Mutations in a minibinder against a Marinobacter DUF3168 protein

The site on this DUF3168 domain-containing protein from Marinobacter sp. poses a mixed chemical problem. Aromatic and aliphatic side chains lie among glutamines and charged groups, so a binder must cover nonpolar surface while accommodating the polar atoms beside it. The binding effects described here are predictions from computer-generated interfaces, and neither structures nor outcomes are measured.

Target sequence: MSAERAIYEILSTDGGVSQLVGKRIYPITIDQGAGLPAIAYQQISGPREHNVSGAIGWVQSRYQITVWAATYIEAVDLATAVRLAVDGLSGTKASLVIDHIFVVDEGDVSDLFAENTELNIYGKRIDAQIVFKE

Starting binder, 87 residues: DEEDIEERYEKAREILRKIYREQPLLSELSEEQFWELVQLAVIYYNRYLGDEDIDVYNLKDEESIKIFAKKLVEFYEFILERKKRRQ

Computed backbone of the complex, before any changes:
Amino acid sequence: MSAERAIYEILSTDGGVSQLVGKRIYPITIDQGAGLPAIAYQQISGPREHNVSGAIGWVQSRYQITVWAATYIEAVDLATAVRLAVDGLSGTKASLVIDHIFVVDEGDVSDLFAENTELNIYGKRIDAQIVFKE
Amino acid sequence: DEEDIEERYEKAREILRKIYREQPLLSELSEEQFWELVQLAVIYYNRYLGDEDIDVYNLKDEESIKIFAKKLVEFYEFILERKKRRQ
């Protein structure tokens, strides 16, 4: 739970990200009535992607950060800003002590959803691992 | 205030994971694909259909959960039909 607050703080206070989306950064889904571009993020569960690492009290969690925009170029620009904001970050955010964040993958959202040109909804995905003190 | 938000997030996530596991069509997706579908569906229903009742944080009774699950399945079927037509 604390990692969600940390992610929100990182993204909402980063100049590159906030210039593009303001505070349109939401857990799970884009809020009703919010416009694009916007960011959604959520923890991903799986047997290999969540474990306790390090010596004492360190937790590793995987988060999917998805950017949504009305044009492909806006989605690309926002995804780049998100990667720059999170990749390699260490320090304390929202009272969470972060050892590091590592971007483990990025790209278009699934092929099933990637070609929404008729809908003018474009998505890009950033998968990050965050290591923090419990 | 912040405790309410975190509690609502965990409840919404649990409800959505249950929908994912119980709906045969949706359970074929990877977890990553499922979250992308949910996000895209909410954007689509809000933006193009004016469906302002779509809110994952207000899934509080069996009827509202059933309605949301139905809308999500219908949206995924819509996406699959579009993909067939483009091939």

Helix 3 of the binder lies across the target's Trp68, Phe113 and Ile121, flanked by helix 1 near target Ile28 and helix 4 near the target's 112–119 segment. Each candidate is compared with the current lead, initially the starting binder. All mutations are in the binder.

The first candidate combines E31D and L40H, and predicted binding is essentially unchanged. Both positions are in helix 3. Glu31 packs against target Ile44 and hydrogen-bonds to Ser45, whereas the shorter aspartate only grazes Ser45. His40 keeps the leucine's contacts with target Trp68, Phe113 and Ile121, suggesting that a flat, partly polar ring can cover this patch. Neither mutation is kept.

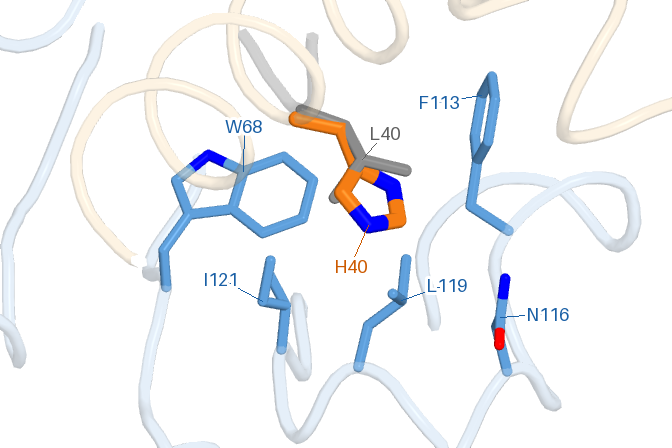
L40H, with the old side chain in gray, the new one in orange, and target residues including Trp68, Phe113 and Ile121 in blue. Here and below, any dashes link polar atoms that lie close in one sampled model; the discussion ignores those that don't recur across predictions.

With Y44H, also in helix 3, the modelled interaction stays about as strong. Tyr44 rests on target Leu119, while the smaller histidine merely brushes Leu119 and Ile121. The tyrosine's packing appears dispensable, and the lead is unchanged.

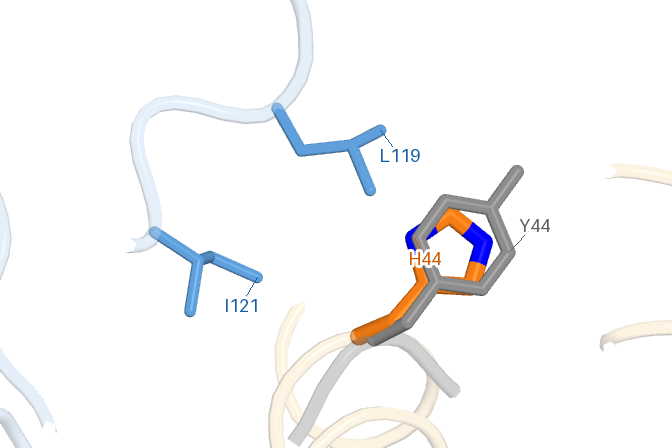
Y44H beside target Leu119 and Ile121.

W35K together with Y48W is expected neither to help nor to hurt. In helix 3, Trp35 lies against target Ile28 and Gln42, and lysine retains only Gln42. Trp48 still contacts target Leu119 but loses the tyrosine's hydrogen bond to that residue's backbone and its packing on Ile121. These contacts may be worth little, although the pairing leaves the separate effects unknown. Both mutations are set aside.

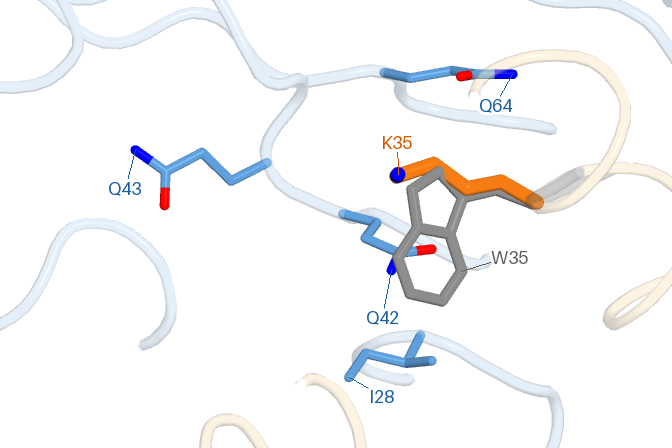
W35K with target Ile28, Gln42, Gln43 and Gln64.

L29I gives a comparable predicted binder. In the loop before helix 3, leucine hardly reaches target Leu112, and isoleucine packs against it. Binder Lys83 meanwhile loses its contact with Leu112, so one nonpolar contact may simply replace another. The lead retains Leu29.

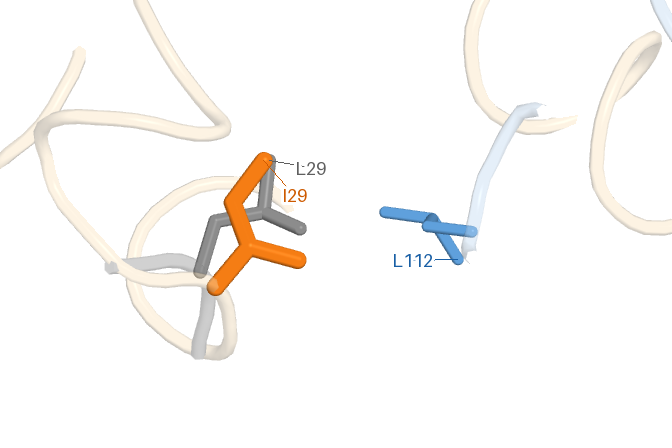
L29I next to target Leu112.

The next candidate, E10R with Q39E, leaves the modelled interaction at about the same level. In helix 1, Arg10 removes a like-charge approach to target Glu4 but finds no steady partner. In helix 3, Gln39 hydrogen-bonds to target Gln42, Trp68 and the Ile28 backbone, and packs on Thr29, Ala40 and Trp68. Glutamate, lacking the amide's hydrogen-bond donor, keeps Trp68 and bonds to Thr66 instead. Relieved repulsion could offset the lost contacts, or both changes could be minor. Neither is adopted.

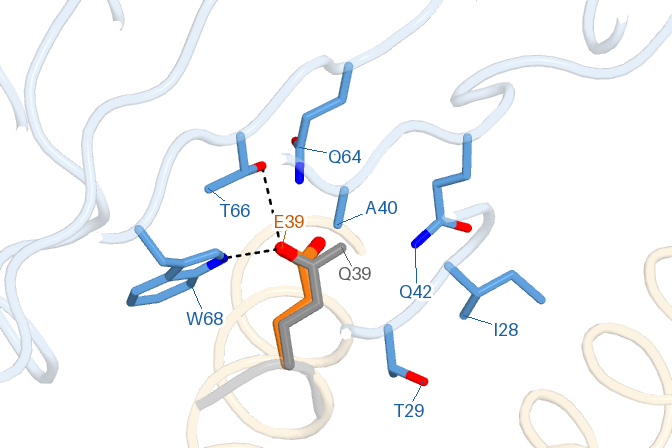
Q39E among target residues including Ile28, Gln42, Thr66 and Trp68.

Q33N makes no appreciable difference to predicted binding. This helix 3 glutamine packs on and hydrogen-bonds to target Ser110, while the shorter asparagine bonds to Arg125. The exchange of polar partners appears roughly even, and Gln33 stays.

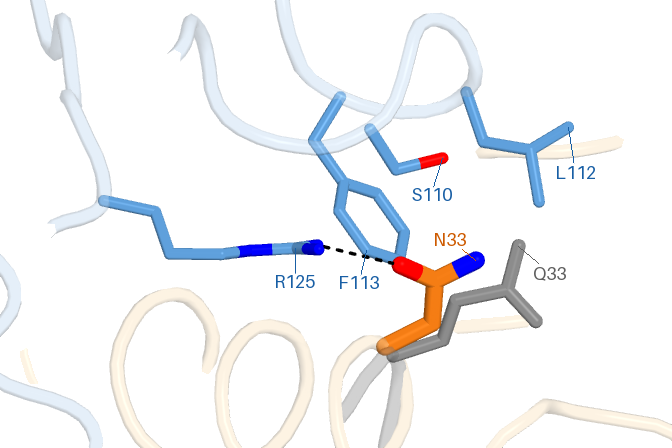
Q33N near target Ser110 and Arg125.

D53Y and D55F together yield neither a better nor a poorer predicted binder. Both aspartates sit in the loop after helix 3, at the fringe of target Gln32. Tyr53 makes no stable contact, and Phe55 packs on Gln32 as binder Asn46 loses its hold there. Aromatic rings probably find little to bury at this polar edge, and the pair is dropped.

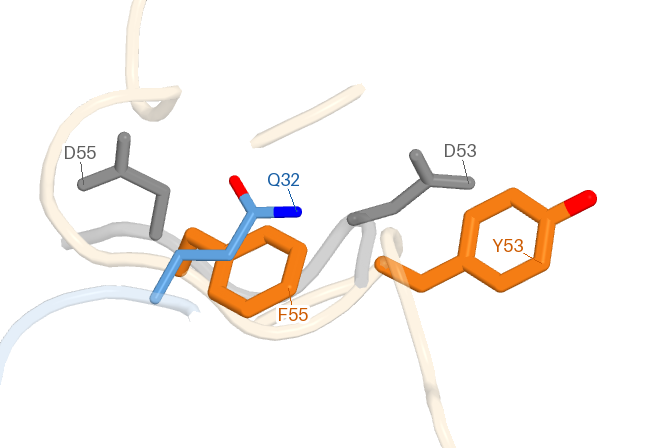
D55F and D53Y near target Gln32.

For V56N, in the same loop, the predicted effect is neutral. Valine packs against target Thr29, whereas asparagine gives this up and only skims Gln32. Binder Asn46 gains hydrogen bonds to the backbone of target Asp31 and Gly33, which may compensate. The lead stays as it is.

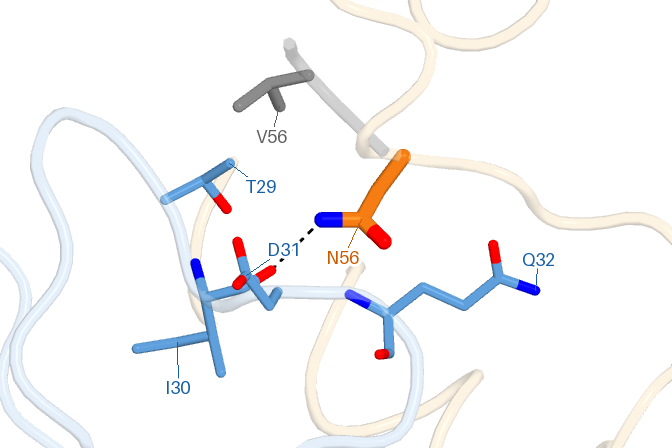
V56N near target Thr29 and Gln32, with the old binder superimposed on the new pose.

Pairing L40E with I54N leaves the modelled interaction about level. In helix 3, Glu40 loses the leucine's contact with target Phe113, but still packs on Trp68 and Ile121 and adds a hydrogen bond to Asn116. Loop position 54 scarcely reaches target Gln32 with either residue. Along with the histidine variant, this suggests that position 40 tolerates polarity if the side chain still covers Trp68 and Ile121. Neither mutation goes forward.

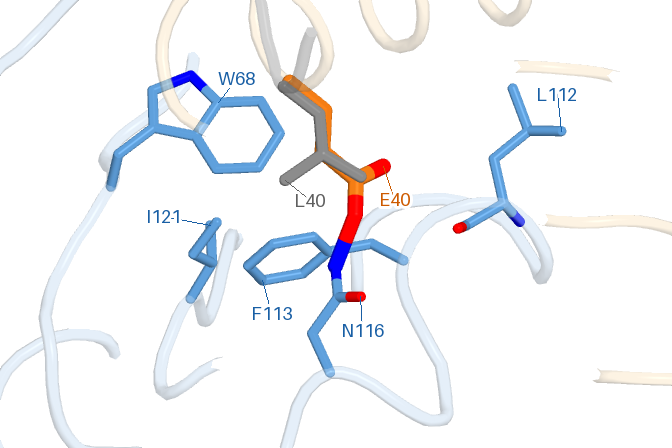
L40E with target residues including Trp68, Phe113, Asn116 and Ile121.

E36Q produces no clear change in predicted binding. In helix 3, the glutamine preserves the glutamate's packing on target Val109 and Phe113 and its hydrogen bond to the Ser110 backbone. It gives up a hydrogen bond to Gln64 and a salt bridge with Arg125. A neutral group is cheaper to remove from water, which may balance these losses. The starting binder remains the current lead.

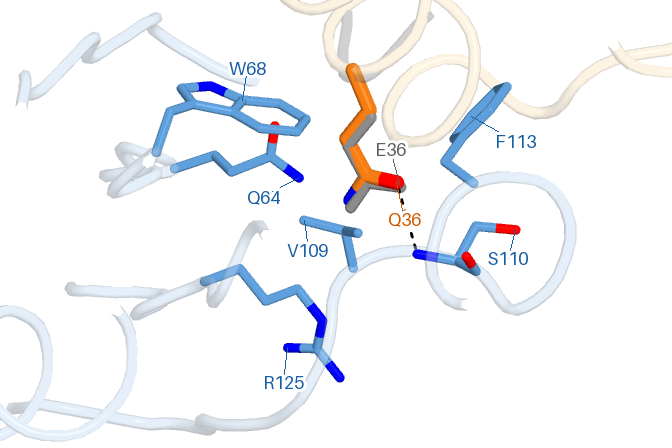
E36Q with target residues including Gln64, Val109, Ser110, Phe113 and Arg125.

The candidate carrying R13S and I79V is a far better predicted binder. In helix 1, Arg13 hydrogen-bonds to target Gln43, while serine makes only glancing contact with Ile28. In helix 4, valine packs on target Phe113 as isoleucine does. Elsewhere in helix 1, binder Ile5 gains packing on target Glu4 and Tyr8, Arg8 forms a salt bridge with target Asp31, and Glu10 no longer sits close to target Glu4. Removing the long arginine may let this helix settle better, but this comparison cannot divide the credit between the mutations. Both are carried forward in the new lead.

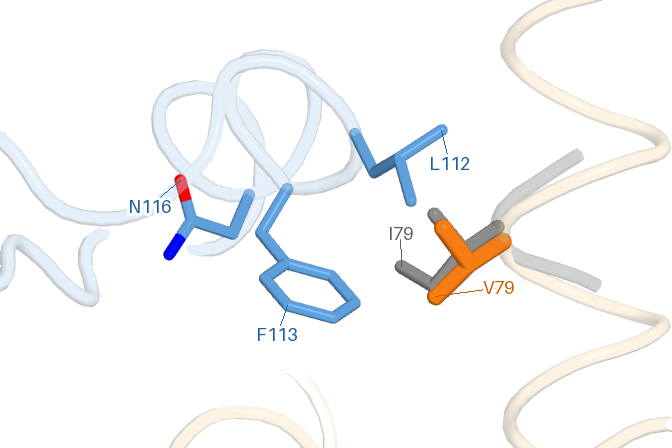
I79V beside target Leu112, Phe113 and Asn116.

Adding R82L and R86H to the current lead has little predicted effect. These helix 4 arginines form salt bridges, Arg82 with target Glu118 and Arg86 with Glu115 and Glu118. Leu82 packs on target Leu119 instead, and His86 contacts and hydrogen-bonds to Glu118. If the salt bridges are exposed to water, they may be easy to replace with such contacts. The lead keeps both arginines.

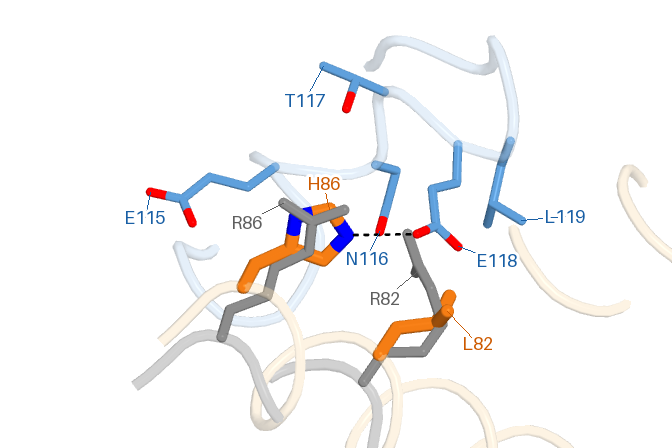
R82L and R86H near target Glu115, Glu118 and Leu119.

With L16E and I43R, the modelled interaction gets much weaker. In helix 1, Leu16 lies at the margin of target Ile28 and Thr29, and glutamate adds a hydrogen bond to Thr29. In helix 3, Ile43 fits among target Ile30, Leu36, Trp68 and Ile121. Arginine keeps only Leu36 and reaches to the Ala34 backbone. Placing a charge in this hydrophobic pocket is a plausible cause, though Glu16 may also contribute and neither mutation is tested alone. Both are discarded.

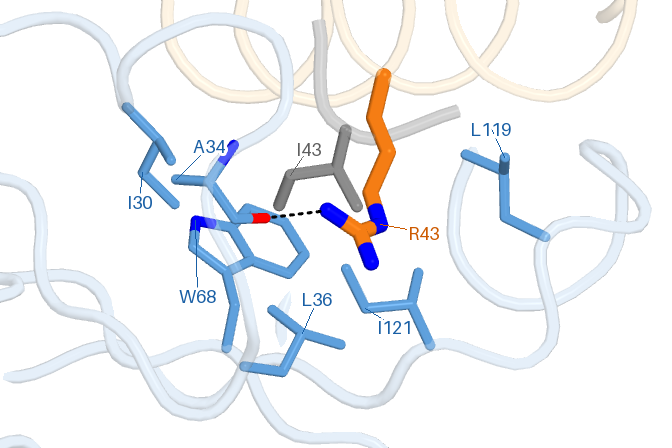
I43R with target residues including Ile30, Ala34, Leu36, Trp68 and Ile121.

R86K is expected to bind much as the current lead does. Lysine at this helix 4 position keeps the salt bridge with target Glu118 and trades the one with Glu115 for a hydrogen bond to its backbone. As with histidine, a polar link to Glu118 seems sufficient. Arg86 is retained.

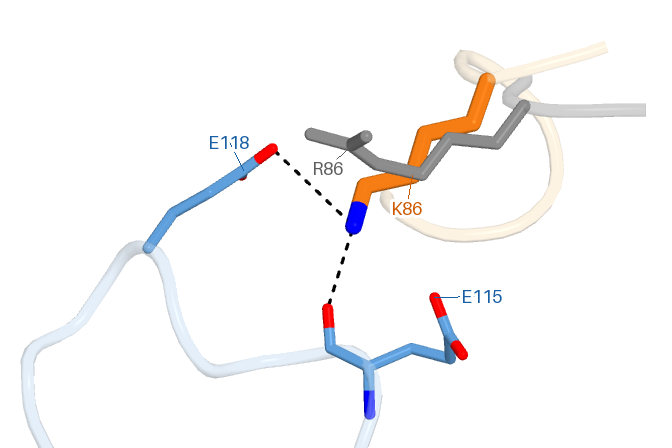
R86K facing target Glu115 and Glu118.

E6Q neither strengthens nor weakens the modelled interaction noticeably. In the current lead, Glu6 of helix 1 hydrogen-bonds to target Ser2 and packs on Ser2 and Arg5. Glutamine keeps only the Arg5 contact, suggesting that the bonds near the target's amino terminus add little. The mutation is not taken up.

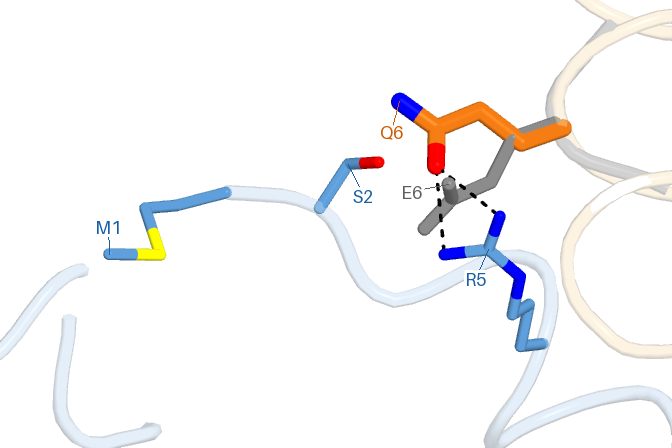
E6Q near target Met1, Ser2 and Arg5.

E36Q, now made in the lead containing Ser13 and Val79, gives a better predicted binder. The helix 3 glutamine again keeps the contacts with target Val109, Phe113 and the Ser110 backbone, and loses the bond to Gln64. In this background, however, Glu36 has no salt bridge with target Arg125 to surrender. Neutralizing an unpaired charge beside nonpolar residues could explain why the mutation is favorable here and neutral earlier. Binder Val42 also gains packing on target Ile30, and Asn46 gains contacts with Asp31 and Gly33. This candidate becomes the current lead.

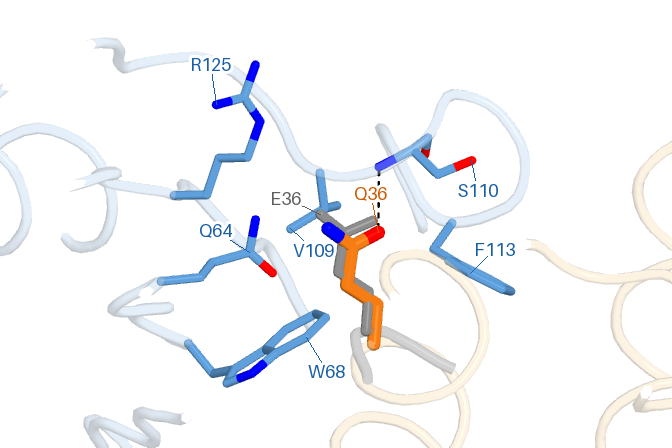
E36Q in the Ser13/Val79 background, with target residues including Val109, Ser110, Phe113 and Arg125.

S13R, which restores the original helix 1 residue, is expected to hurt binding severely. Serine only brushes target Ile28, and arginine only brushes Ile28 and Gln43, without its earlier hydrogen bond. Binder Ile54 and Tyr57 lose packing on target Gln32 and Pro27, respectively. The local contacts do not explain so large an effect, but a bulky charged group may disturb how the binder sits. This single mutation shows that serine is strongly preferred to arginine in this background and suggests that R13S contributes to the earlier gain. Ser13 stays.

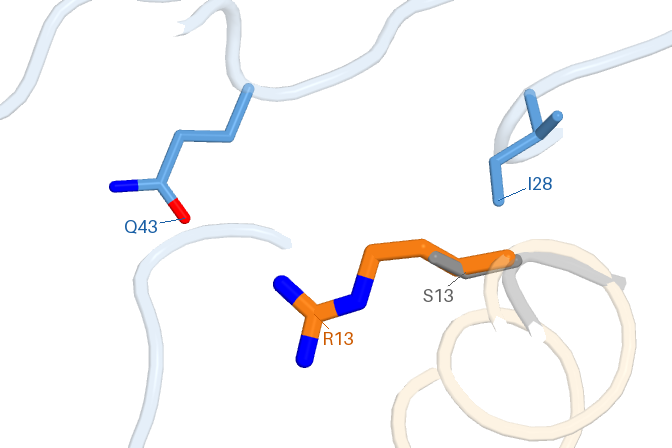
S13R near target Ile28 and Gln43.

The best design overall carries R13S, E36Q and I79V. It is a far better predicted binder than the starting design, and its interface is modelled with confidence.

Final sequence: DEEDIEERYEKASEILRKIYREQPLLSELSEEQFWQLVQLAVIYYNRYLGDEDIDVYNLKDEESIKIFAKKLVEFYEFVLERKKRRQ

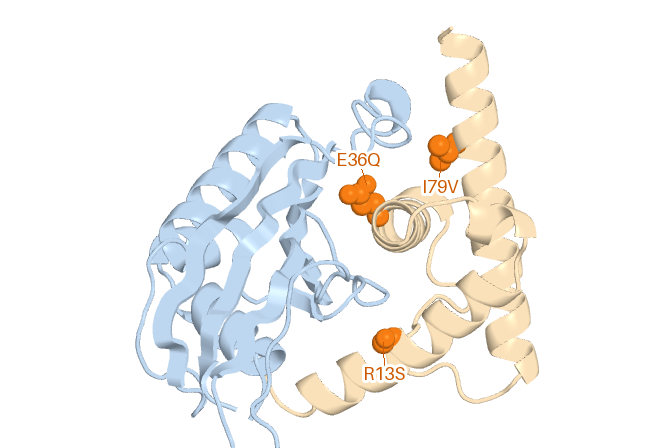
The final complex, with the target in pale blue, the binder in pale orange and the side chains that differ from the start as orange spheres.

The predictions favor a binder whose helix 3 covers the target's hydrophobic patch. Binder Ile43 fills the pocket of target Ile30, Leu36, Trp68 and Ile121, Leu40 spans Trp68, Phe113 and Ile121, and Leu37 and Val79 lie on Phe113. An aliphatic side chain is the safest choice at 43, whereas 40 tolerates histidine or glutamate in the pairs tested. Valine suits 79, although its own contribution is unresolved. Position 36 favors a neutral amide when the acid lacks a salt bridge, and Gln39 supplies hydrogen bonds to target Ile28, Gln42 and Trp68.

In helix 1, the models favor small, uncharged serine at 13, with binder Ile5 and Tyr9 packing against the target and Arg8 pairing with target Asp31. Binder positions 6, 29, 33, 44, 56 and 86 accept the substitutions tried without predicted gain, as do 53 and 55 when given aromatic rings. The choices to avoid are arginine at 13 and the combination of glutamate at 16 with arginine in the hydrophobic pocket at 43.